The target is uracil-DNA glycosylase from Acinetobacter, a DNA repair enzyme, and the starting design is a 72-residue minibinder. All structures and outcomes here are computed, not measured.

Target: MNINNELKSIYEAVWDNLLKDLYAFEDANEYTAPLLLKFPDDYFKSENKRIMFFGQETRGWQNKIDNELPSIEKIMNVYQRYFIENNMKYRDQKTKKMISRSSFRSGIVNLRGGLKKRNLSIDLIWNNINKIGRHGEKVGVNSRVREIEFEKFNVIPQEIELLKPNFLIFFTGPYRDKEILNKFPNLTIEKHLKFSSKELVLVKNAEGEIVGLRTYHPNYLKGFYSMLEPHCLDIITEVLK

Starting design: DDDDDDEKIKKRILILEKLISELDNTDDPGKRKKLKKKIEKKYNEYGLPKPYPDDDGYIMAENIIKKIMKSD

Backbone model:
Amino acid sequence: MNINNELKSIYEAVWDNLLKDLYAFEDANEYTAPLLLKFPDDYFKSENKRIMFFGQETRGWQNKIDNELPSIEKIMNVYQRYFIENNMKYRDQKTKKMISRSSFRSGIVNLRGGLKKRNLSIDLIWNNINKIGRHGEKVGVNSRVREIEFEKFNVIPQEIELLKPNFLIFFTGPYRDKEILNKFPNLTIEKHLKFSSKELVLVKNAEGEIVGLRTYHPNYLKGFYSMLEPHCLDIITEVLK
Amino acid sequence: DDDDDDEKIKKRILILEKLISELDNTDDPGKRKKLKKKIEKKYNEYGLPKPYPDDDGYIMAENIIKKIMKSD
Repeated sequence: MNINNELKSIYEAVWDNLLKDLYAFEDANEYTAPLLLKFPDDYFKSENKRIMFFGQETRGWQNKIDNELPSIEKIMNVYQRYFIENNMKYRDQKTKKMISRSSFRSGIVNLRGGLKKRNLSIDLIWNNINKIGRHGEKVGVNSRVREIEFEKFNVIPQEIELLKPNFLIFFTGPYRDKEILNKFPNLTIEKHLKFSSKELVLVKNAEGEIVGLRTYHPNYLKGFYSMLEPHCLDIITEVLK
Repeated sequence: DDDDDDEKIKKRILILEKLISELDNTDDPGKRKKLKKKIEKKYNEYGLPKPYPDDDGYIMAENIIKKIMKSD
């Protein structure tokens, strides 16, 4: 009925247990608030196919997990503001213009443009395979935080059941494949005929139907745009047309 | 506007892809050294990747550049 009330209920059901474990973790102040989704009320009224695309984890997303996280509703509101209202852009402090230098955003925008040239208009749903990211210049979320997220905050399957994407794109590279299969036990991956299992895999449901793909991040400098993206467009077009 | 900025990022990544492919197909140590410098200069000039709130994918590109600079 109201998608945002359903999303909020999904997050509320697990919130206190997540925070209990995270606050017991010594380095909680190094980690972001989790990525919580929110959409305008009419966002999904179109007849367009829906693609949920996954990055790895955020960096510098909102407030730290320390003593005073914002409410679930406030965290959800930032997602709608950033992803929907600001089109994944931020205000440049010097010029005051809305800009982005994100290769992740550019990969998604270029892919959408490629699909549009093939007469396929899509609605986008942004997600990450890990909801909790890390602040600052440090790289990577600690494995213990990933375990806590999986054990206490594995909400992505419920987000998918609610939002009903027609196709899943994982820009996560090969090193998150185990995490994908753990979070989605009814999905399998299959090497694409023309590429290694590191480069491009098909994601299949229990019936053997292609429901997604996993490839490298769009900043993959060894052939994302020259080799991988064109085949991603072919797969998506074949499945969704 | 939006399409122009994202097209610029794609073009910059494509330039790096071509230089890296050229390096992989070059055996001469002198030529490899010049290509590695050019790749590093272009990568730094383009500012790719950036730490943005949406995703931490810059790690992939940095790891590729680090491996290239350490090779040979």

The binder's first helix lies across the target helix bearing R105 and S106 and reaches the target loop from L221 to S226. All three binder helices gather around target L221, while the binder loop from P51 to D56 runs past target R59, Y82 and S102. Each design is made from, and compared with, the best so far, called the template. Mutations always refer to the binder.

The first design carries K10R. In helix 1, K10 rests against target N110 and Y225 and forms a salt bridge with target E229. The mutation is predicted to be neutral, and the template stays. Arginine keeps all three partners, so either long, positive side chain seems to serve.

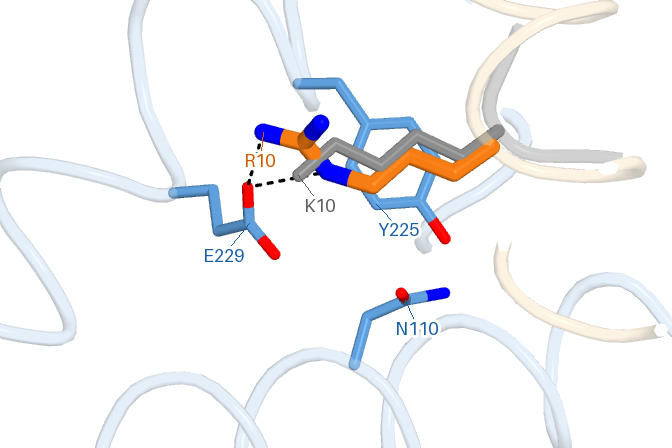
K10R beside target N110, Y225 and E229, with the old side chain gray, the new one orange and target residues blue. These views use one predicted model apiece and draw its polar contacts as dashes; the text counts only contacts that most of the models share.

I59L alters a helix 3 residue that leans on target V139. Predicted affinity is essentially unchanged, and isoleucine is retained. Leucine leaves V139 and only grazes target R59 and E137, suggesting that this hydrophobic contact contributes little.

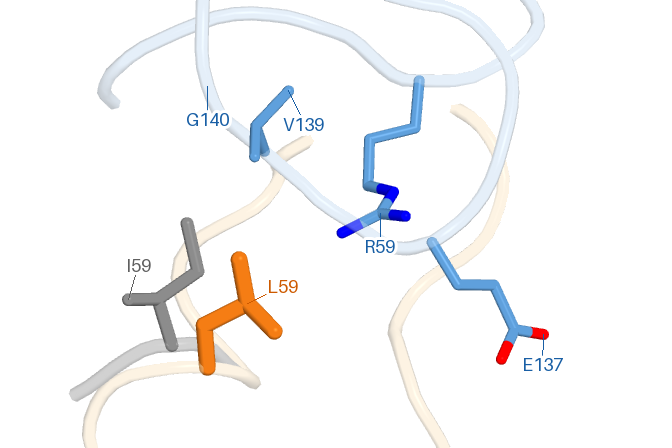
I59L with target R59, E137, V139 and G140.

The next design pairs D55P with A61L. Loop residue D55 touches target F104 and hydrogen-bonds to target H217 and the Q56 backbone, while A61, in helix 3, sits against target N219 and L221. The pair is predicted to impair binding and is dropped. The binder shifts: P55 meets target Y82, D54 loses its hydrogen bond to that tyrosine, and L61 keeps alanine's neighbors. Proline cannot make aspartate's side-chain hydrogen bonds, though leucine's bulk may also contribute.

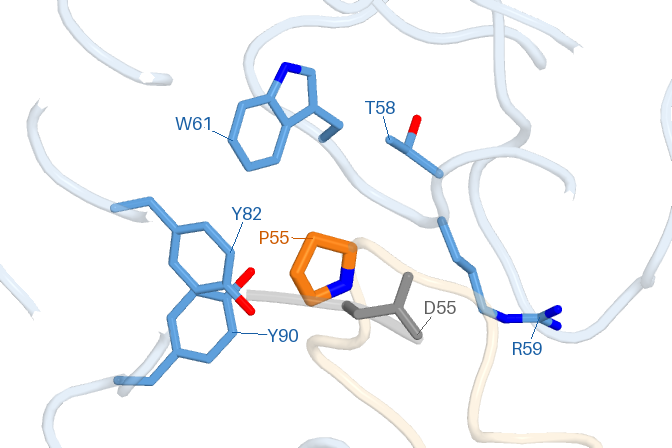
D55P with target T58, R59, W61, Y82 and Y90, the old binder overlaid on the new pose.

I9T and E17M both change helix 1. I9 contacts target S103 and S106; E17 hydrogen-bonds to the target backbone at F224, Y225 and S226, and to the S226 side chain. Predicted affinity is far lower, and neither is kept. No reliable binding pose emerges. A carboxylate suits a run of backbone NH groups as methionine cannot, a plausible cause, although I9T also removes hydrophobic surface.

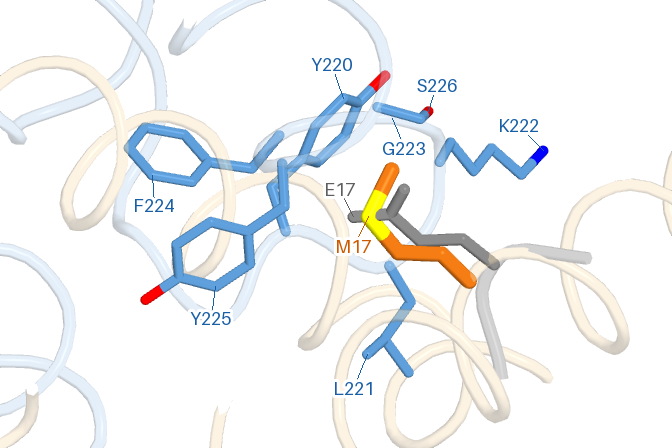
E17M overlaid on the earlier pose, with target Y220 through S226.

R12Q replaces a helix 1 residue with no stable target contact. It is predicted to strengthen binding, and this design becomes the template. Glutamine finds no steady partner either; elsewhere, I13 gains target L221 and I9 loses target S103. Removing a positive charge may help, but the contacts offer no clear explanation.

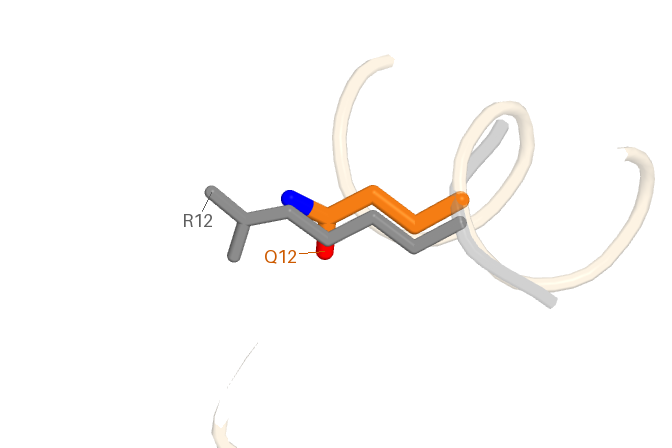
R12Q, with no target residue near enough to draw.

K50W, D56S and A61H come together. In the loop, K50 lies against the similarly charged target R101, and D56 hydrogen-bonds to target Q56 and the E57 backbone, close to E57's negative charge. A61 adjoins target N219 and L221. The combination is predicted to destabilize the complex and is set aside. W50 hardly reaches R101, S56 gains a hydrogen bond to E57 but loses Q56, and the K10 salt bridge disappears. Relieving two charge repulsions is not enough. H61 keeps the same neighbors but, like leucine, may crowd them.

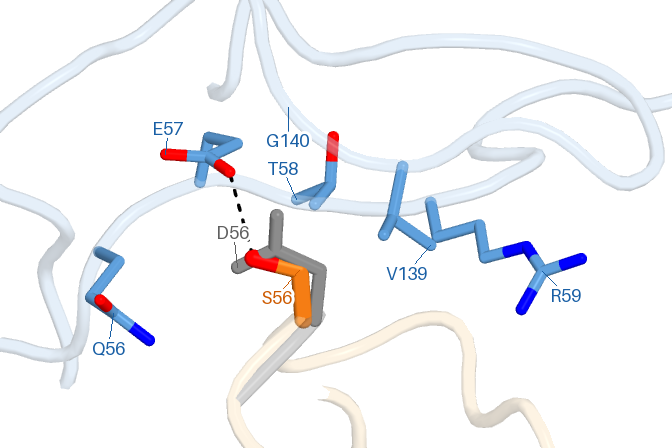
D56S with target Q56, E57, T58, R59, V139 and G140.

L14V, L16F and I20V reshape helix 1, where L14 covers target Y225 and S226, L16 meets target L221, and I20 meets target L221 and K222. Predicted affinity is lower, so the template stands. F16 still reaches L221, but both valines merely brush the target. Their shorter side chains probably leave the packing loose.

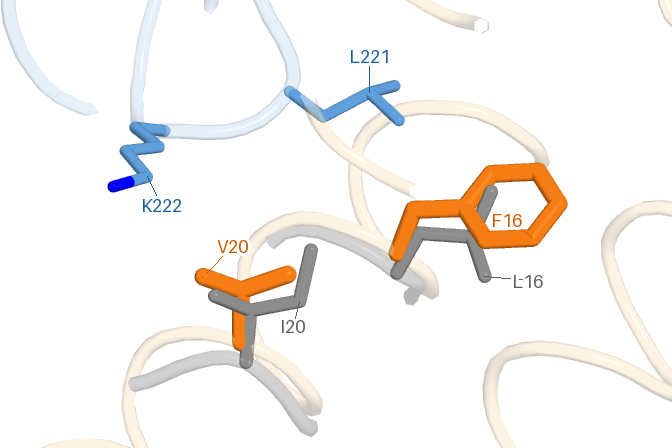
I20V and L16F with target L221 and K222.

K10R returns with two helix 3 mutations, Y58H and M60L. K10 pairs with target E229, Y58 lies against and hydrogen-bonds to target R59, and M60 contacts target Y216 and Y220. The trio is predicted to improve binding, and all three enter the template. R10 and L60 preserve their predecessors' contacts, while H58 stays against R59 without the hydrogen bond. Since K10R alone is predicted to be neutral, the helix 3 changes may be responsible, but the contacts do not show how.

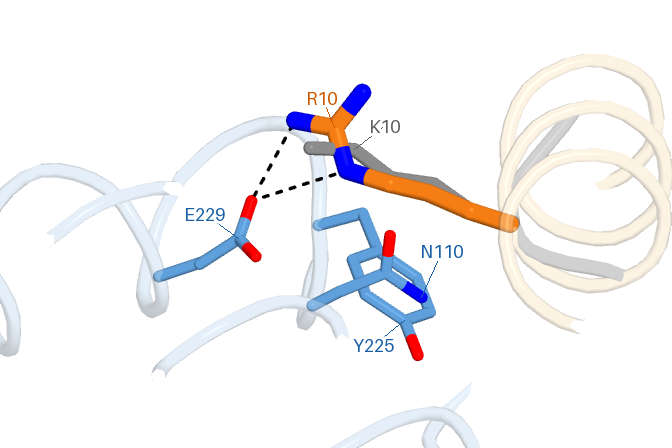
K10R with target N110, Y225 and E229.

Another design combines Q12W, I13G and Y43V. Q12 only skims target R101, I13 spans target L221 and Y225, and Y43 reaches L221 from helix 2. These mutations are predicted to be deleterious together and are discarded. Neither W12 nor V43 holds a target contact, and G13 scarcely meets Y225. The likely costs are thinner cover over L221 and a glycine that loosens the helix.

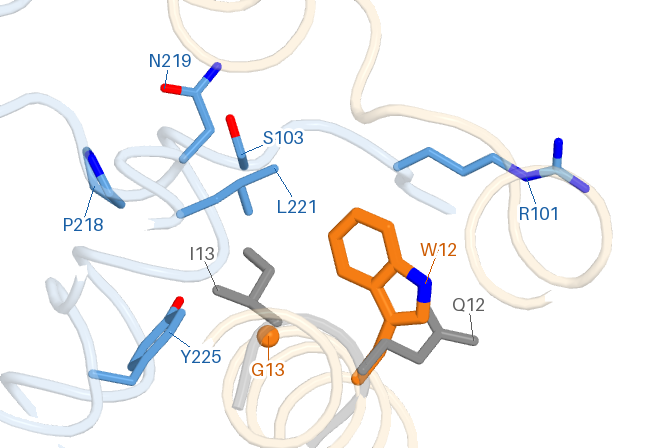
I13G and Q12W with target R101, S103, P218, N219, L221 and Y225.

Y43H is then joined by Y52V. Y43 touches target L221, and loop residue Y52 lies against target Y90, R101 and S102. The pair is predicted to weaken binding, leaving the template unchanged. H43 loses L221, while V52 keeps Y90 and S102 but gives up R101. Either loss could account for the result.

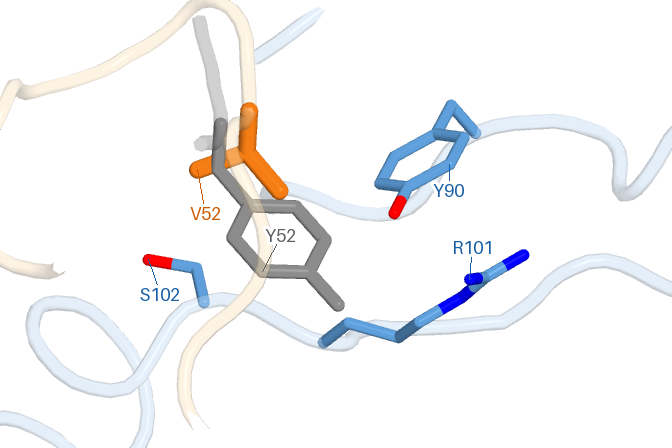
Y52V with target Y90, R101 and S102.

E17Q and D54E alter two acidic residues. E17 binds the target backbone from F224 to S226; loop residue D54 hydrogen-bonds to target Y82, S102 and N128, amid target M88, F104 and W126. The design is predicted to destabilize the complex severely and is rejected. It yields no trustworthy pose. Both changes look conservative, yet glutamine lacks the charge that suits backbone NH groups, and glutamate may be too long for D54's enclosed site.

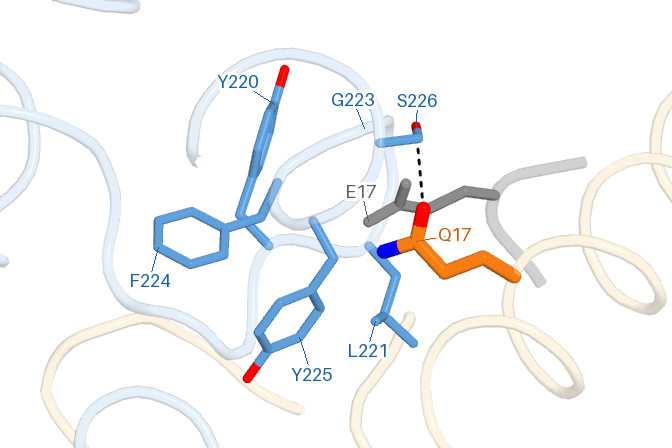
E17Q with target Y220, L221 and G223 through S226.

D6P, I20G and Y52V are tested together. In helix 1, D6 forms a salt bridge with target R105 and hydrogen bonds with target S106 and N110, and I20 touches target L221. Y52 contacts target Y90, R101 and S102. Predicted affinity is much lower, and none is adopted. The binder cannot be placed with confidence. Proline removes a charge pair and glycine a hydrophobic contact, and both may disturb the helix, so the blame cannot be assigned.

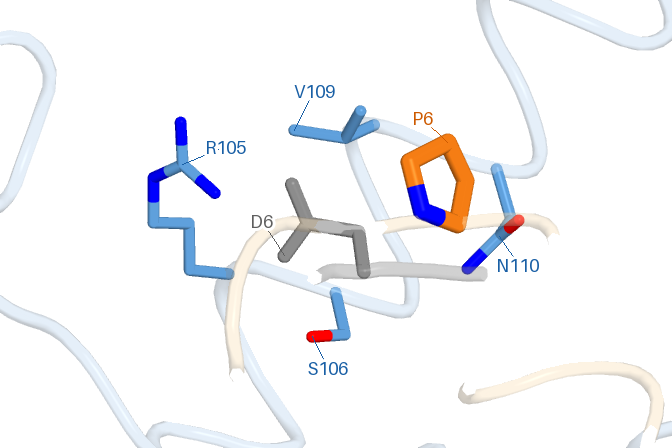
D6P overlaid on the earlier pose, with target R105, S106, V109 and N110.

D2E and E17D both conserve charge. Near the binder's N terminus, D2 pairs with target K89 and hydrogen-bonds to target N87, while E17 holds the target's F224 to S226 backbone. They are predicted to impair binding greatly, and the template stays. The binder moves, E2 has no lasting partner, and R10 loses its salt bridge. D17 hydrogen-bonds only to S226, suggesting that this site needs glutamate's reach as well as its charge.

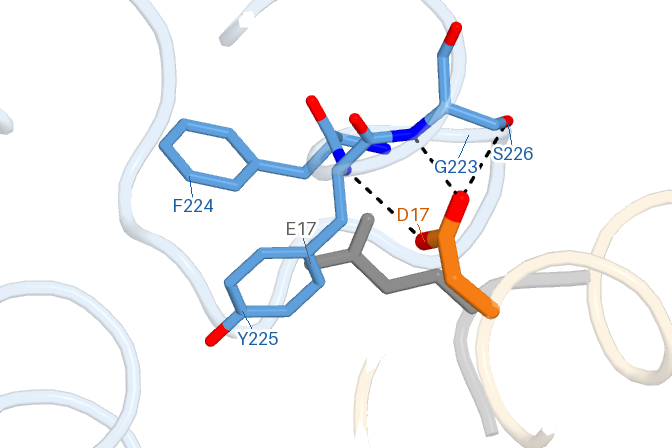
E17D with target G223 through S226, the old binder overlaid on the new pose.

P49G accompanies Y52V in the loop. P49 has no regular target contact, whereas Y52 meets target Y90, R101 and S102. The pair is predicted to be beneficial and forms the new template. G49 remains free of the target, and V52 again keeps Y90 and S102. Glycine may let the loop settle more comfortably, though the contacts do not explain the gain. Valine is evidently tolerated here, which casts suspicion on its earlier companion mutations.

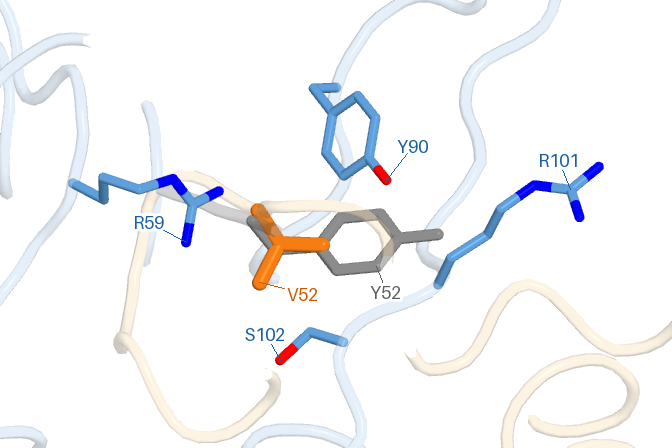
Y52V with target R59, Y90, R101 and S102.

D2M is combined with Y43A. In this template D2 only grazes target K89 and R105, and Y43 rests on target L221. Predicted affinity is lower, so both are left out. M2 picks up target V109 and N110, but A43 loses L221. All three replacements of Y43 lose this contact in designs predicted to bind more weakly, implicating the tyrosine without isolating it.

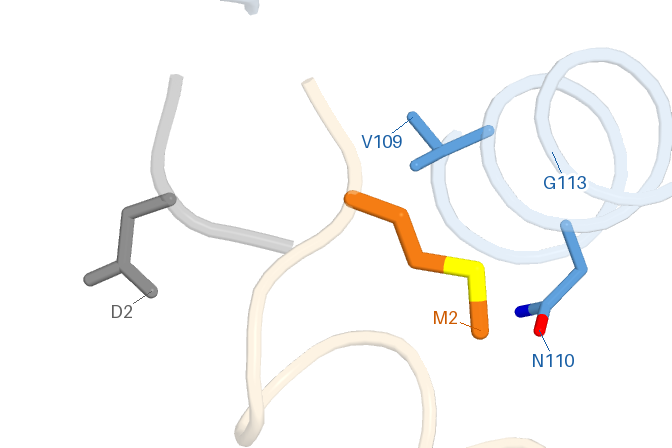
D2M with target V109, N110 and G113, the old binder overlaid on the new pose.

The best design overall carries K10R, R12Q, P49G, Y52V, Y58H and M60L. Its modeled interface is confident, and its predicted affinity is far higher than the starting design's.

Final design: DDDDDDEKIRKQILILEKLISELDNTDDPGKRKKLKKKIEKKYNEYGLGKPVPDDDGHILAENIIKKIMKSD

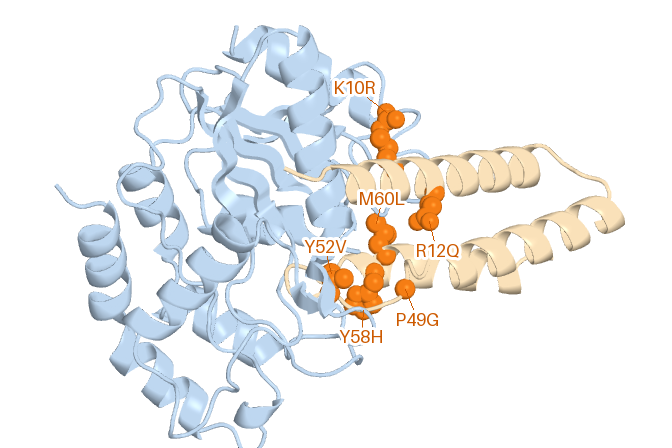
The final complex, with the target pale blue, the binder pale orange and the changed side chains as orange spheres.

For this target, the predictions favor a binder with glutamate at 17 facing the target's F224 to S226 backbone, and aspartates at 54 and 55 for the polar sites around target Y82, S102 and H217. They favor keeping D6 opposite target R105, and lysine or arginine at 10 opposite target E229. Target L221 and Y225 appear to want full hydrophobic cover from I13, L14, I20 and Y43, with a small residue at 61. Positions 12, 49, 52 and 58 to 60 leave room for adjustment. Most of these preferences are inferred from combined mutations, but they point to avoiding glycine or proline in helix 1, smaller side chains around target L221, and even conservative changes to the carboxylates at 17, 54 and 55.